The nanobody in this tutorial covers a patch of strands and neighboring loops on SsrA-binding protein from the Microgenomates group, a surface mixing aromatic, aliphatic and charged side chains. The structures are computed rather than measured, so read every effect on binding as a prediction.

Target sequence (possibly one domain): MKIINRRARHDYQLFENFEAGIALTGSEVKSVRTGRGDLAPSFVRIKDGEAWLVGANIPRYEAGSKDYDPIRTRKLLLHKNELVSLGTKMAQQNLTLVPISLYTKGRLVKARVALGKGKKQYEKRDAKRKKDIERDVEQALKGR

Starting nanobody: EVQLVESGGGLVQAGGSLRLSCVASGIFNSWFRMAWYRQPPGNERDWVATISGEKIYYADSVKGRFTVSRDNAKNTLYLQMNSLEPEDTATYYCWDRYRFIWGQGTLVTVSS

Predicted structure:
Amino acid sequence: MKIINRRARHDYQLFENFEAGIALTGSEVKSVRTGRGDLAPSFVRIKDGEAWLVGANIPRYEAGSKDYDPIRTRKLLLHKNELVSLGTKMAQQNLTLVPISLYTKGRLVKARVALGKGKKQYEKRDAKRKKDIERDVEQALKGR
Amino acid sequence: EVQLVESGGGLVQAGGSLRLSCVASGIFNSWFRMAWYRQPPGNERDWVATISGEKIYYADSVKGRFTVSRDNAKNTLYLQMNSLEPEDTATYYCWDRYRFIWGQGTLVTVSS
């Protein structure tokens, strides 16, 4: 099963992409395997030499007695040399890391992450009809 | 640099109510990315509630009793706690999920 970030191509011009591991609980792995999750509100942060997937919604597969935050921050697993190379490209070309998809690969879950550059406003308007974007998406974000 | 300061904790009898505040310094627009956690004495931090955009997620243990709200003009996030139980005794923290910043915490003690 594959969970796709539908907002990625609307918000960013996307370039090369990479496969990363992701630290998930067994319940979260089961949820992804059954296609349950939402990457649309998520983003990637690099802090202290680690990559983090922030804001991805992965619901619990089954009810449990312990409280569970479905949008907890999750560690992305990339090799150190990959992180260094990505950091250099990001700084030199003013790029960011964009979460693209979560998918199963055997018994594991992987994340696809792309280098991206924020689209200029006129590009967003041209590439997508703008009728409701100012109202529907921005109202959901409450950007007052 | 953004700093978070919690307040409003104190001693309250079971069944009572408290409203906690989390005030952010500077220009703050991350209320859509905030969370509340609590740390009972001698235990690890437990999740309480998370704000993501317009949606608010609550732990089952507090759902129906706790409500998150905000005042953007004051850069303040609130946690209204009703029908408090002794098991709610903890130090409460706000957490900025974007900046990875914790507040200092405010102690809530619920006596029976």

Numbering runs sequentially along each chain, not by an antibody scheme. Each mutant is built on, and compared with, the template: the best design so far. Mutations are always in the binder.

## Mutant 1

Q: G53 in CDR2 has no steady contact, while F100 in CDR3 rests against target K47, W52 and V54. What does G53S/F100Y do?

A: Predicted binding is greatly reduced, and no reliable pose emerges. The added hydroxyl may suit that largely nonpolar patch poorly, or CDR2 may need glycine's flexibility.

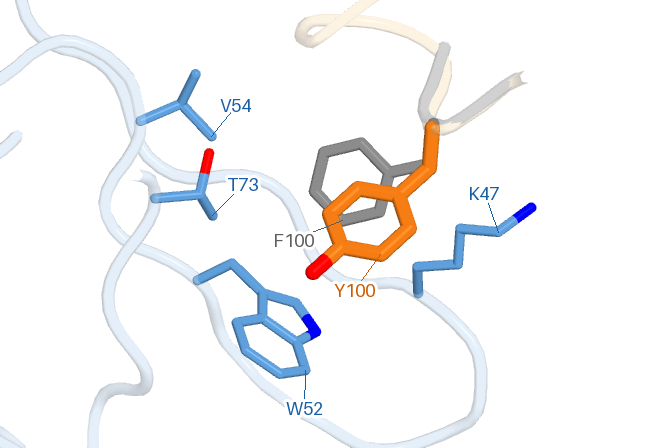
F100Y laid onto the earlier pose near target K47, W52, V54 and T73, with the old side chain gray, the new orange and target residues blue. Dashes in these pictures mark polar contacts in a single prediction; the discussion ignores those that don't recur across predictions.

## Mutant 2

Q: F32 in CDR1 makes no lasting target contact. How does F32Y fare?

A: Predicted binding is essentially unchanged, so the template stays. The pose shifts, but tyrosine finds no steady partner either.

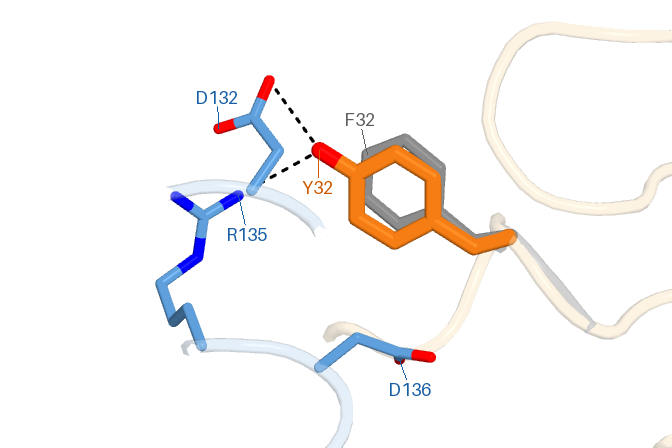
F32Y near target D132, R135 and D136, with the old binder laid onto the new pose.

## Mutant 3

Q: R33 in CDR1 leans on target F43. Y57 in CDR2 hydrogen-bonds to target N57 and lies against P70 and I71. What follows from R33L/Y57F?

A: Predicted binding is improved, and this becomes the template. In a shifted pose, both residues keep their packing partners, though the hydrogen bond goes. Nonpolar side chains plausibly suit these nonpolar neighbors, but neither mutation is tested alone.

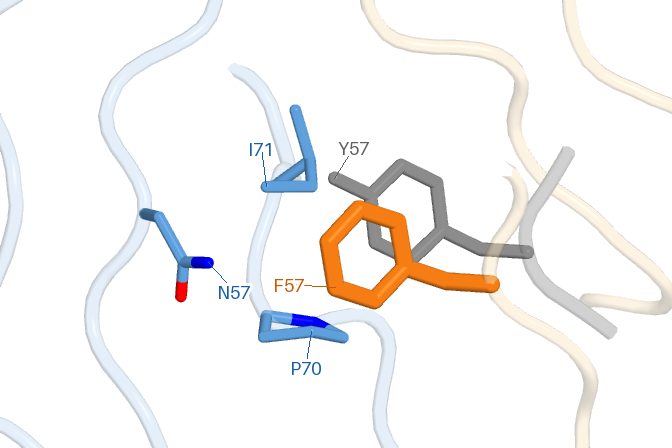
Y57F beside target N57, P70 and I71.

## Mutant 4

Q: W31 in CDR1 lacks steady contacts, and S52 in CDR2 grazes target I71. What about W31L/S52L?

A: The mutant is inferior by the computed score and is dropped. The pose moves, L52 packs against target P41 and I71, and L31 stays unengaged. The added packing does not explain the decline.

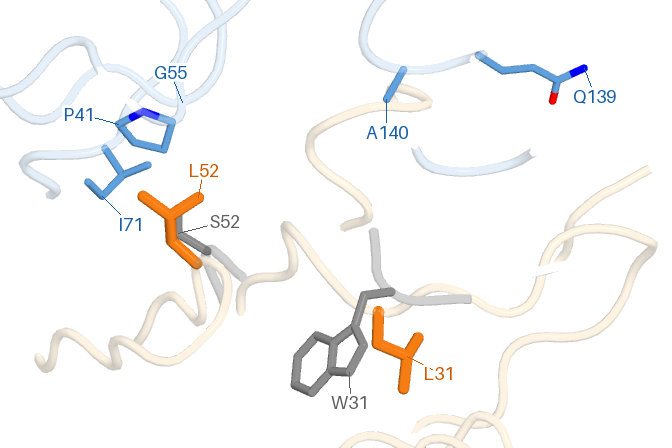
S52L and W31L with target P41, G55, I71, Q139 and A140.

## Mutant 5

Q: R97 in CDR3 hydrogen-bonds to the backbone of target I71. What happens with R97Y?

A: This single mutation improves predicted binding and joins the template. Y97 hydrogen-bonds to target D69 and packs against I71, so tyrosine probably helps by serving both a polar and a nonpolar neighbor. As the pose shifts, binder Y37 replaces W47 in bonding to D69. Binder F32 and F57 gain packing with target I133 and N57, respectively, while L33 slips off target F43.

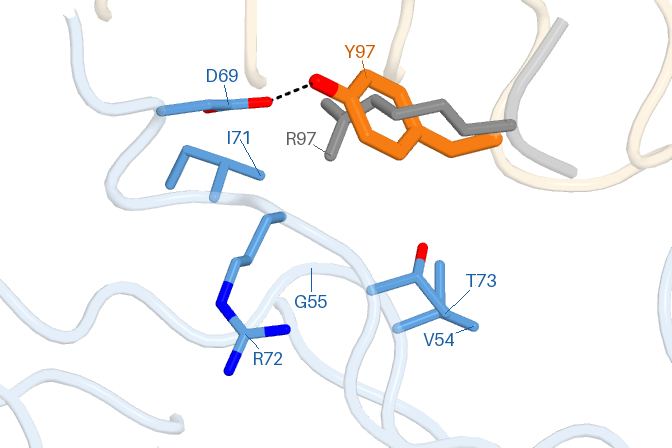
R97Y amid target V54, G55, D69, I71, R72 and T73.

## Mutant 6

Q: In CDR2, E54 now forms a salt bridge with target R129, and A59 sits against target D67. How does E54D/A59I compare?

A: It is far inferior by the computed score, with no trustworthy pose. Isoleucine may crowd D67, although the shorter acid could also contribute.

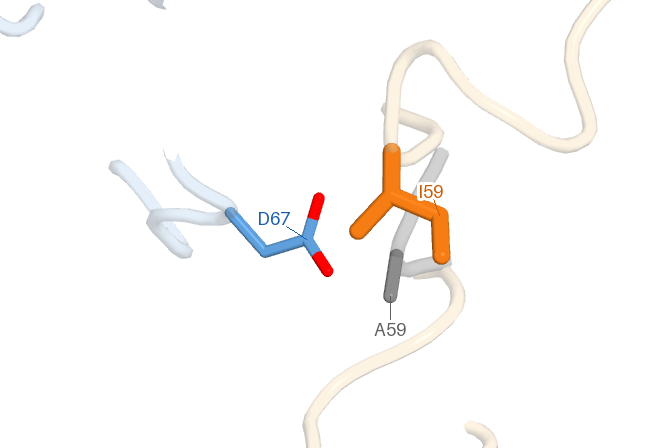
A59I beside target D67.

## Mutant 7

Q: K55 in CDR2 only brushes target D38. Does K55R matter?

A: Predicted binding stays about level, and lysine is retained. Arginine merely brushes target N57, suggesting a peripheral position. Binder L33 regains target F43, while the E54 salt bridge and some packing by binder F32 and Y98 disappear.

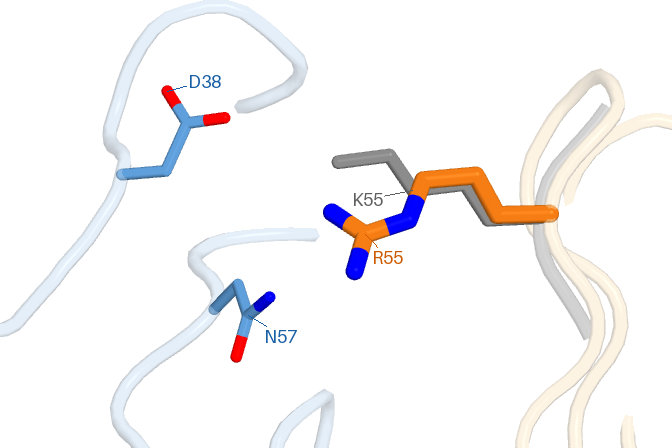
K55R near target D38 and N57.

## Mutant 8

Q: L33 now skims target V54, G55 and I71, and R99 in CDR3 skims target R45 and Q139. What does L33N/R99I bring?

A: Predicted binding is sharply reduced. N33 lightly touches target F43 and G55, and I99 grazes R45. The E54 salt bridge goes, as does some packing by binder F57 and Y98. Asparagine may be too polar for its surroundings, but R99I could share the blame.

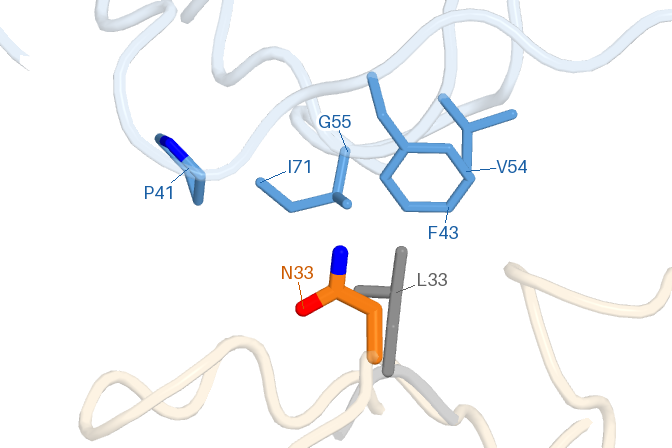
L33N among target P41, F43, V54, G55 and I71.

## Mutant 9

Q: F32 now packs against I133 and D136 of the target. What is the effect of F32D?

A: Predicted binding is about the same, and phenylalanine stays. D32 has no steady contact, binder E54 loses its salt bridge, and binder Y98 leaves target D136 and A140. These contacts seem dispensable.

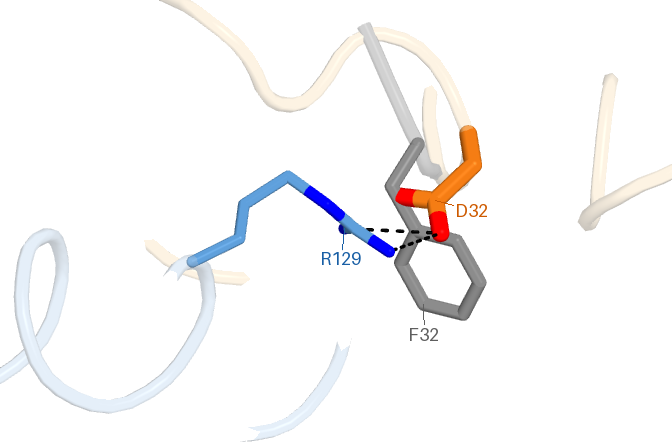
F32D near target R129, with the old binder laid onto the new pose.

## Mutant 10

Q: A59 rests against target D67. What does A59V do on its own?

A: Predicted binding is heavily reduced. Valine still touches D67, but binder D60 and S61 each lose a hydrogen bond to it, and binder D46 comes close to its like charge. The E54 salt bridge also breaks. A branched side chain probably disturbs this snug fit, consistent with the A59I mutant.

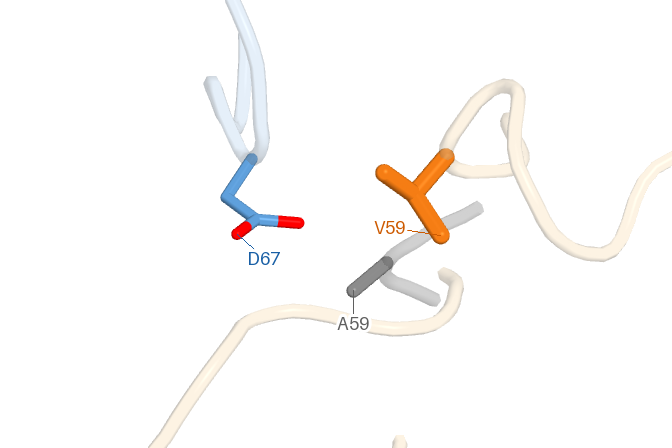
A59V against target D67.

## Mutant 11

Q: L33 lightly contacts target V54, G55 and I71, while F57 covers target N57, P70 and I71. How does L33Y/F57P turn out?

A: By the computed score, it is much inferior. Y33 packs against target F43 and hydrogen-bonds to the P41 backbone, but P57 hardly reaches P70. Binder Y97 loses target I71, and E54 its salt bridge. Proline may remove useful packing and distort the backbone, though tyrosine's share is unknown.

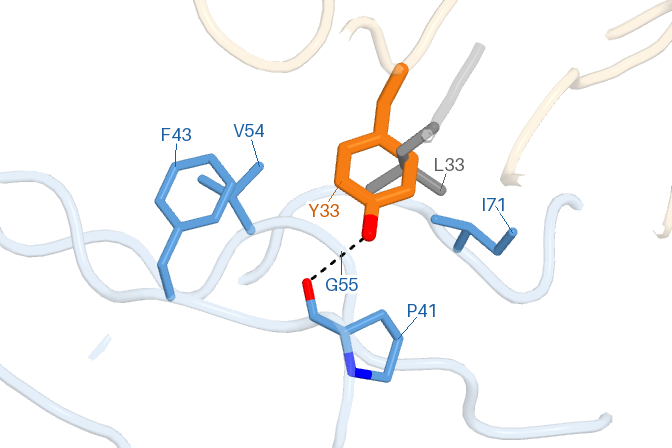
L33Y among target P41, F43, V54, G55 and I71.

## Mutant 12

Q: T50 in CDR2 hydrogen-bonds to target D69 and touches I71. F100 nestles among target R45, K47, W52, V54 and T73. What comes of T50F/F100I?

A: Predicted binding is severely reduced, leaving no credible pose. Phenylalanine cannot supply threonine's hydrogen bond, and isoleucine lacks a broad ring; either could be responsible.

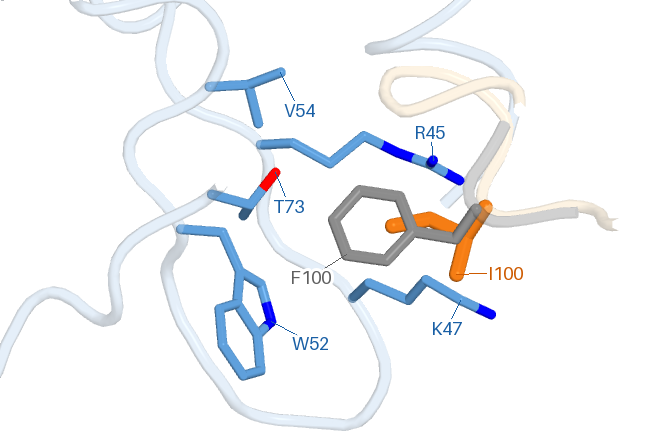
F100I laid onto the earlier pose among target R45, K47, W52, V54 and T73.

## Mutant 13

Q: Y98 in CDR3 packs against target F43, D136, V137 and A140, and its backbone hydrogen-bonds to R45. R99 grazes target R45 and Q139. What about Y98T/R99N?

A: The pair is superior by the computed score and enters the template. In the shifted pose, T98 keeps only F43 and N99 has no steady partner. Binder L33 returns to F43, while F32 leaves target I133 and E54 loses its salt bridge. Smaller residues may let the binder settle better, but the contacts alone do not explain the gain.

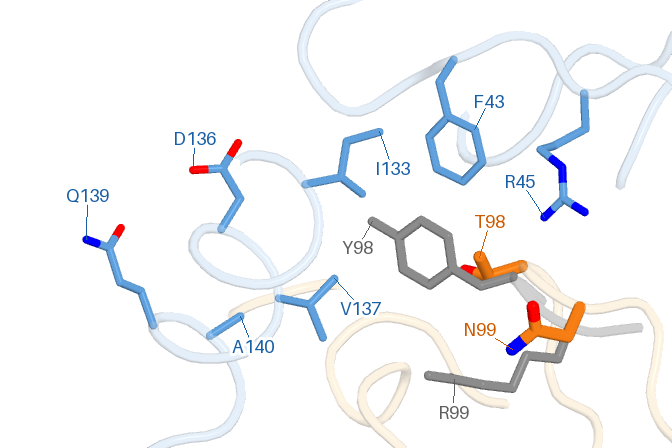
Y98T and R99N with target F43, R45, I133, D136, V137, Q139 and A140.

## Mutant 14

Q: I56 in CDR2 has no persistent target contact. What does I56T change?

A: Predicted binding is practically unchanged, and the template stands. Although the pose shifts, threonine likewise stays clear of the target.

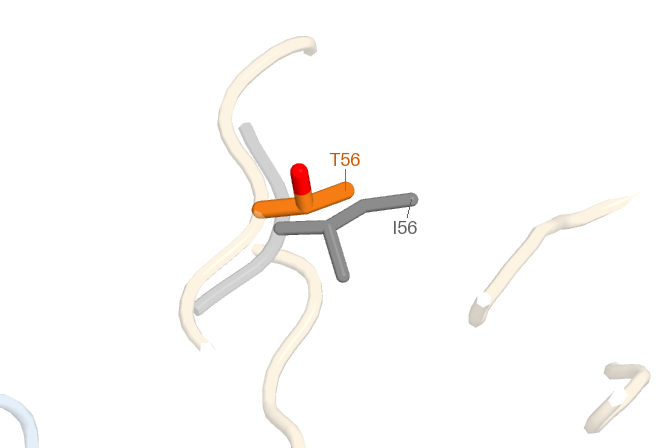
I56T, with no target residue close enough to draw.

## Mutant 15

Q: S30 in CDR1 has no steady partner, and T50 bonds to target D69 while touching I71. How does S30Y/T50N fare?

A: Predicted binding is reduced, so neither mutation is kept. Y30 stays unengaged and N50 preserves both contacts, but the pose moves and binder F57 loses target P70 and I71. That lost packing may account for the decline.

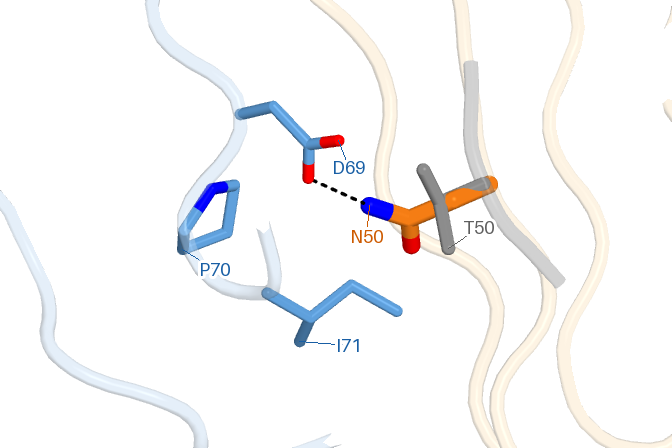
T50N beside target D69, P70 and I71.

## What the target wants

The best design is mutant 13, carrying R33L/Y57F/R97Y/Y98T/R99N. Its predicted binding is greatly improved over the start, with a confidently modeled interface.

Its sequence: EVQLVESGGGLVQAGGSLRLSCVASGIFNSWFLMAWYRQPPGNERDWVATISGEKIFYADSVKGRFTVSRDNAKNTLYLQMNSLEPEDTATYYCWDYTNFIWGQGTLVTVSS

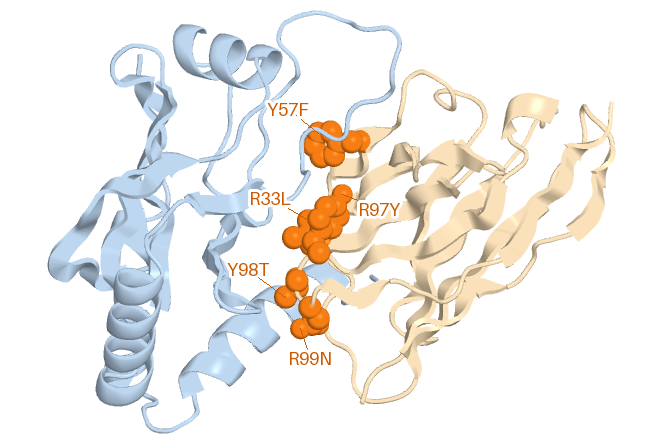
The final complex, target pale blue and binder pale orange, with side chains that differ from the start as orange spheres.

The predictions favor a close fit to the target loop from D67 to I71. Binder Y37, T50 and Y97 offer hydroxyls to D69, while the rings of W47, F57 and Y97 pack along the loop. Binder position 59 favors small alanine, apparently letting S61 hydrogen-bond to D67.

On the target's strands, the favored design sets leucine 33 and compact threonine 98 against F43, and phenylalanine 100 across R45, K47, W52, V54 and T73. Binder positions 32, 55 and 56 tolerate the substitutions tried, and the salt bridge to target R129 appears optional.

The clearest thing to avoid is branched bulk at binder position 59. Replacing T50 or F100, or introducing proline at 57, also looks unfavorable, though that evidence comes only from double mutants.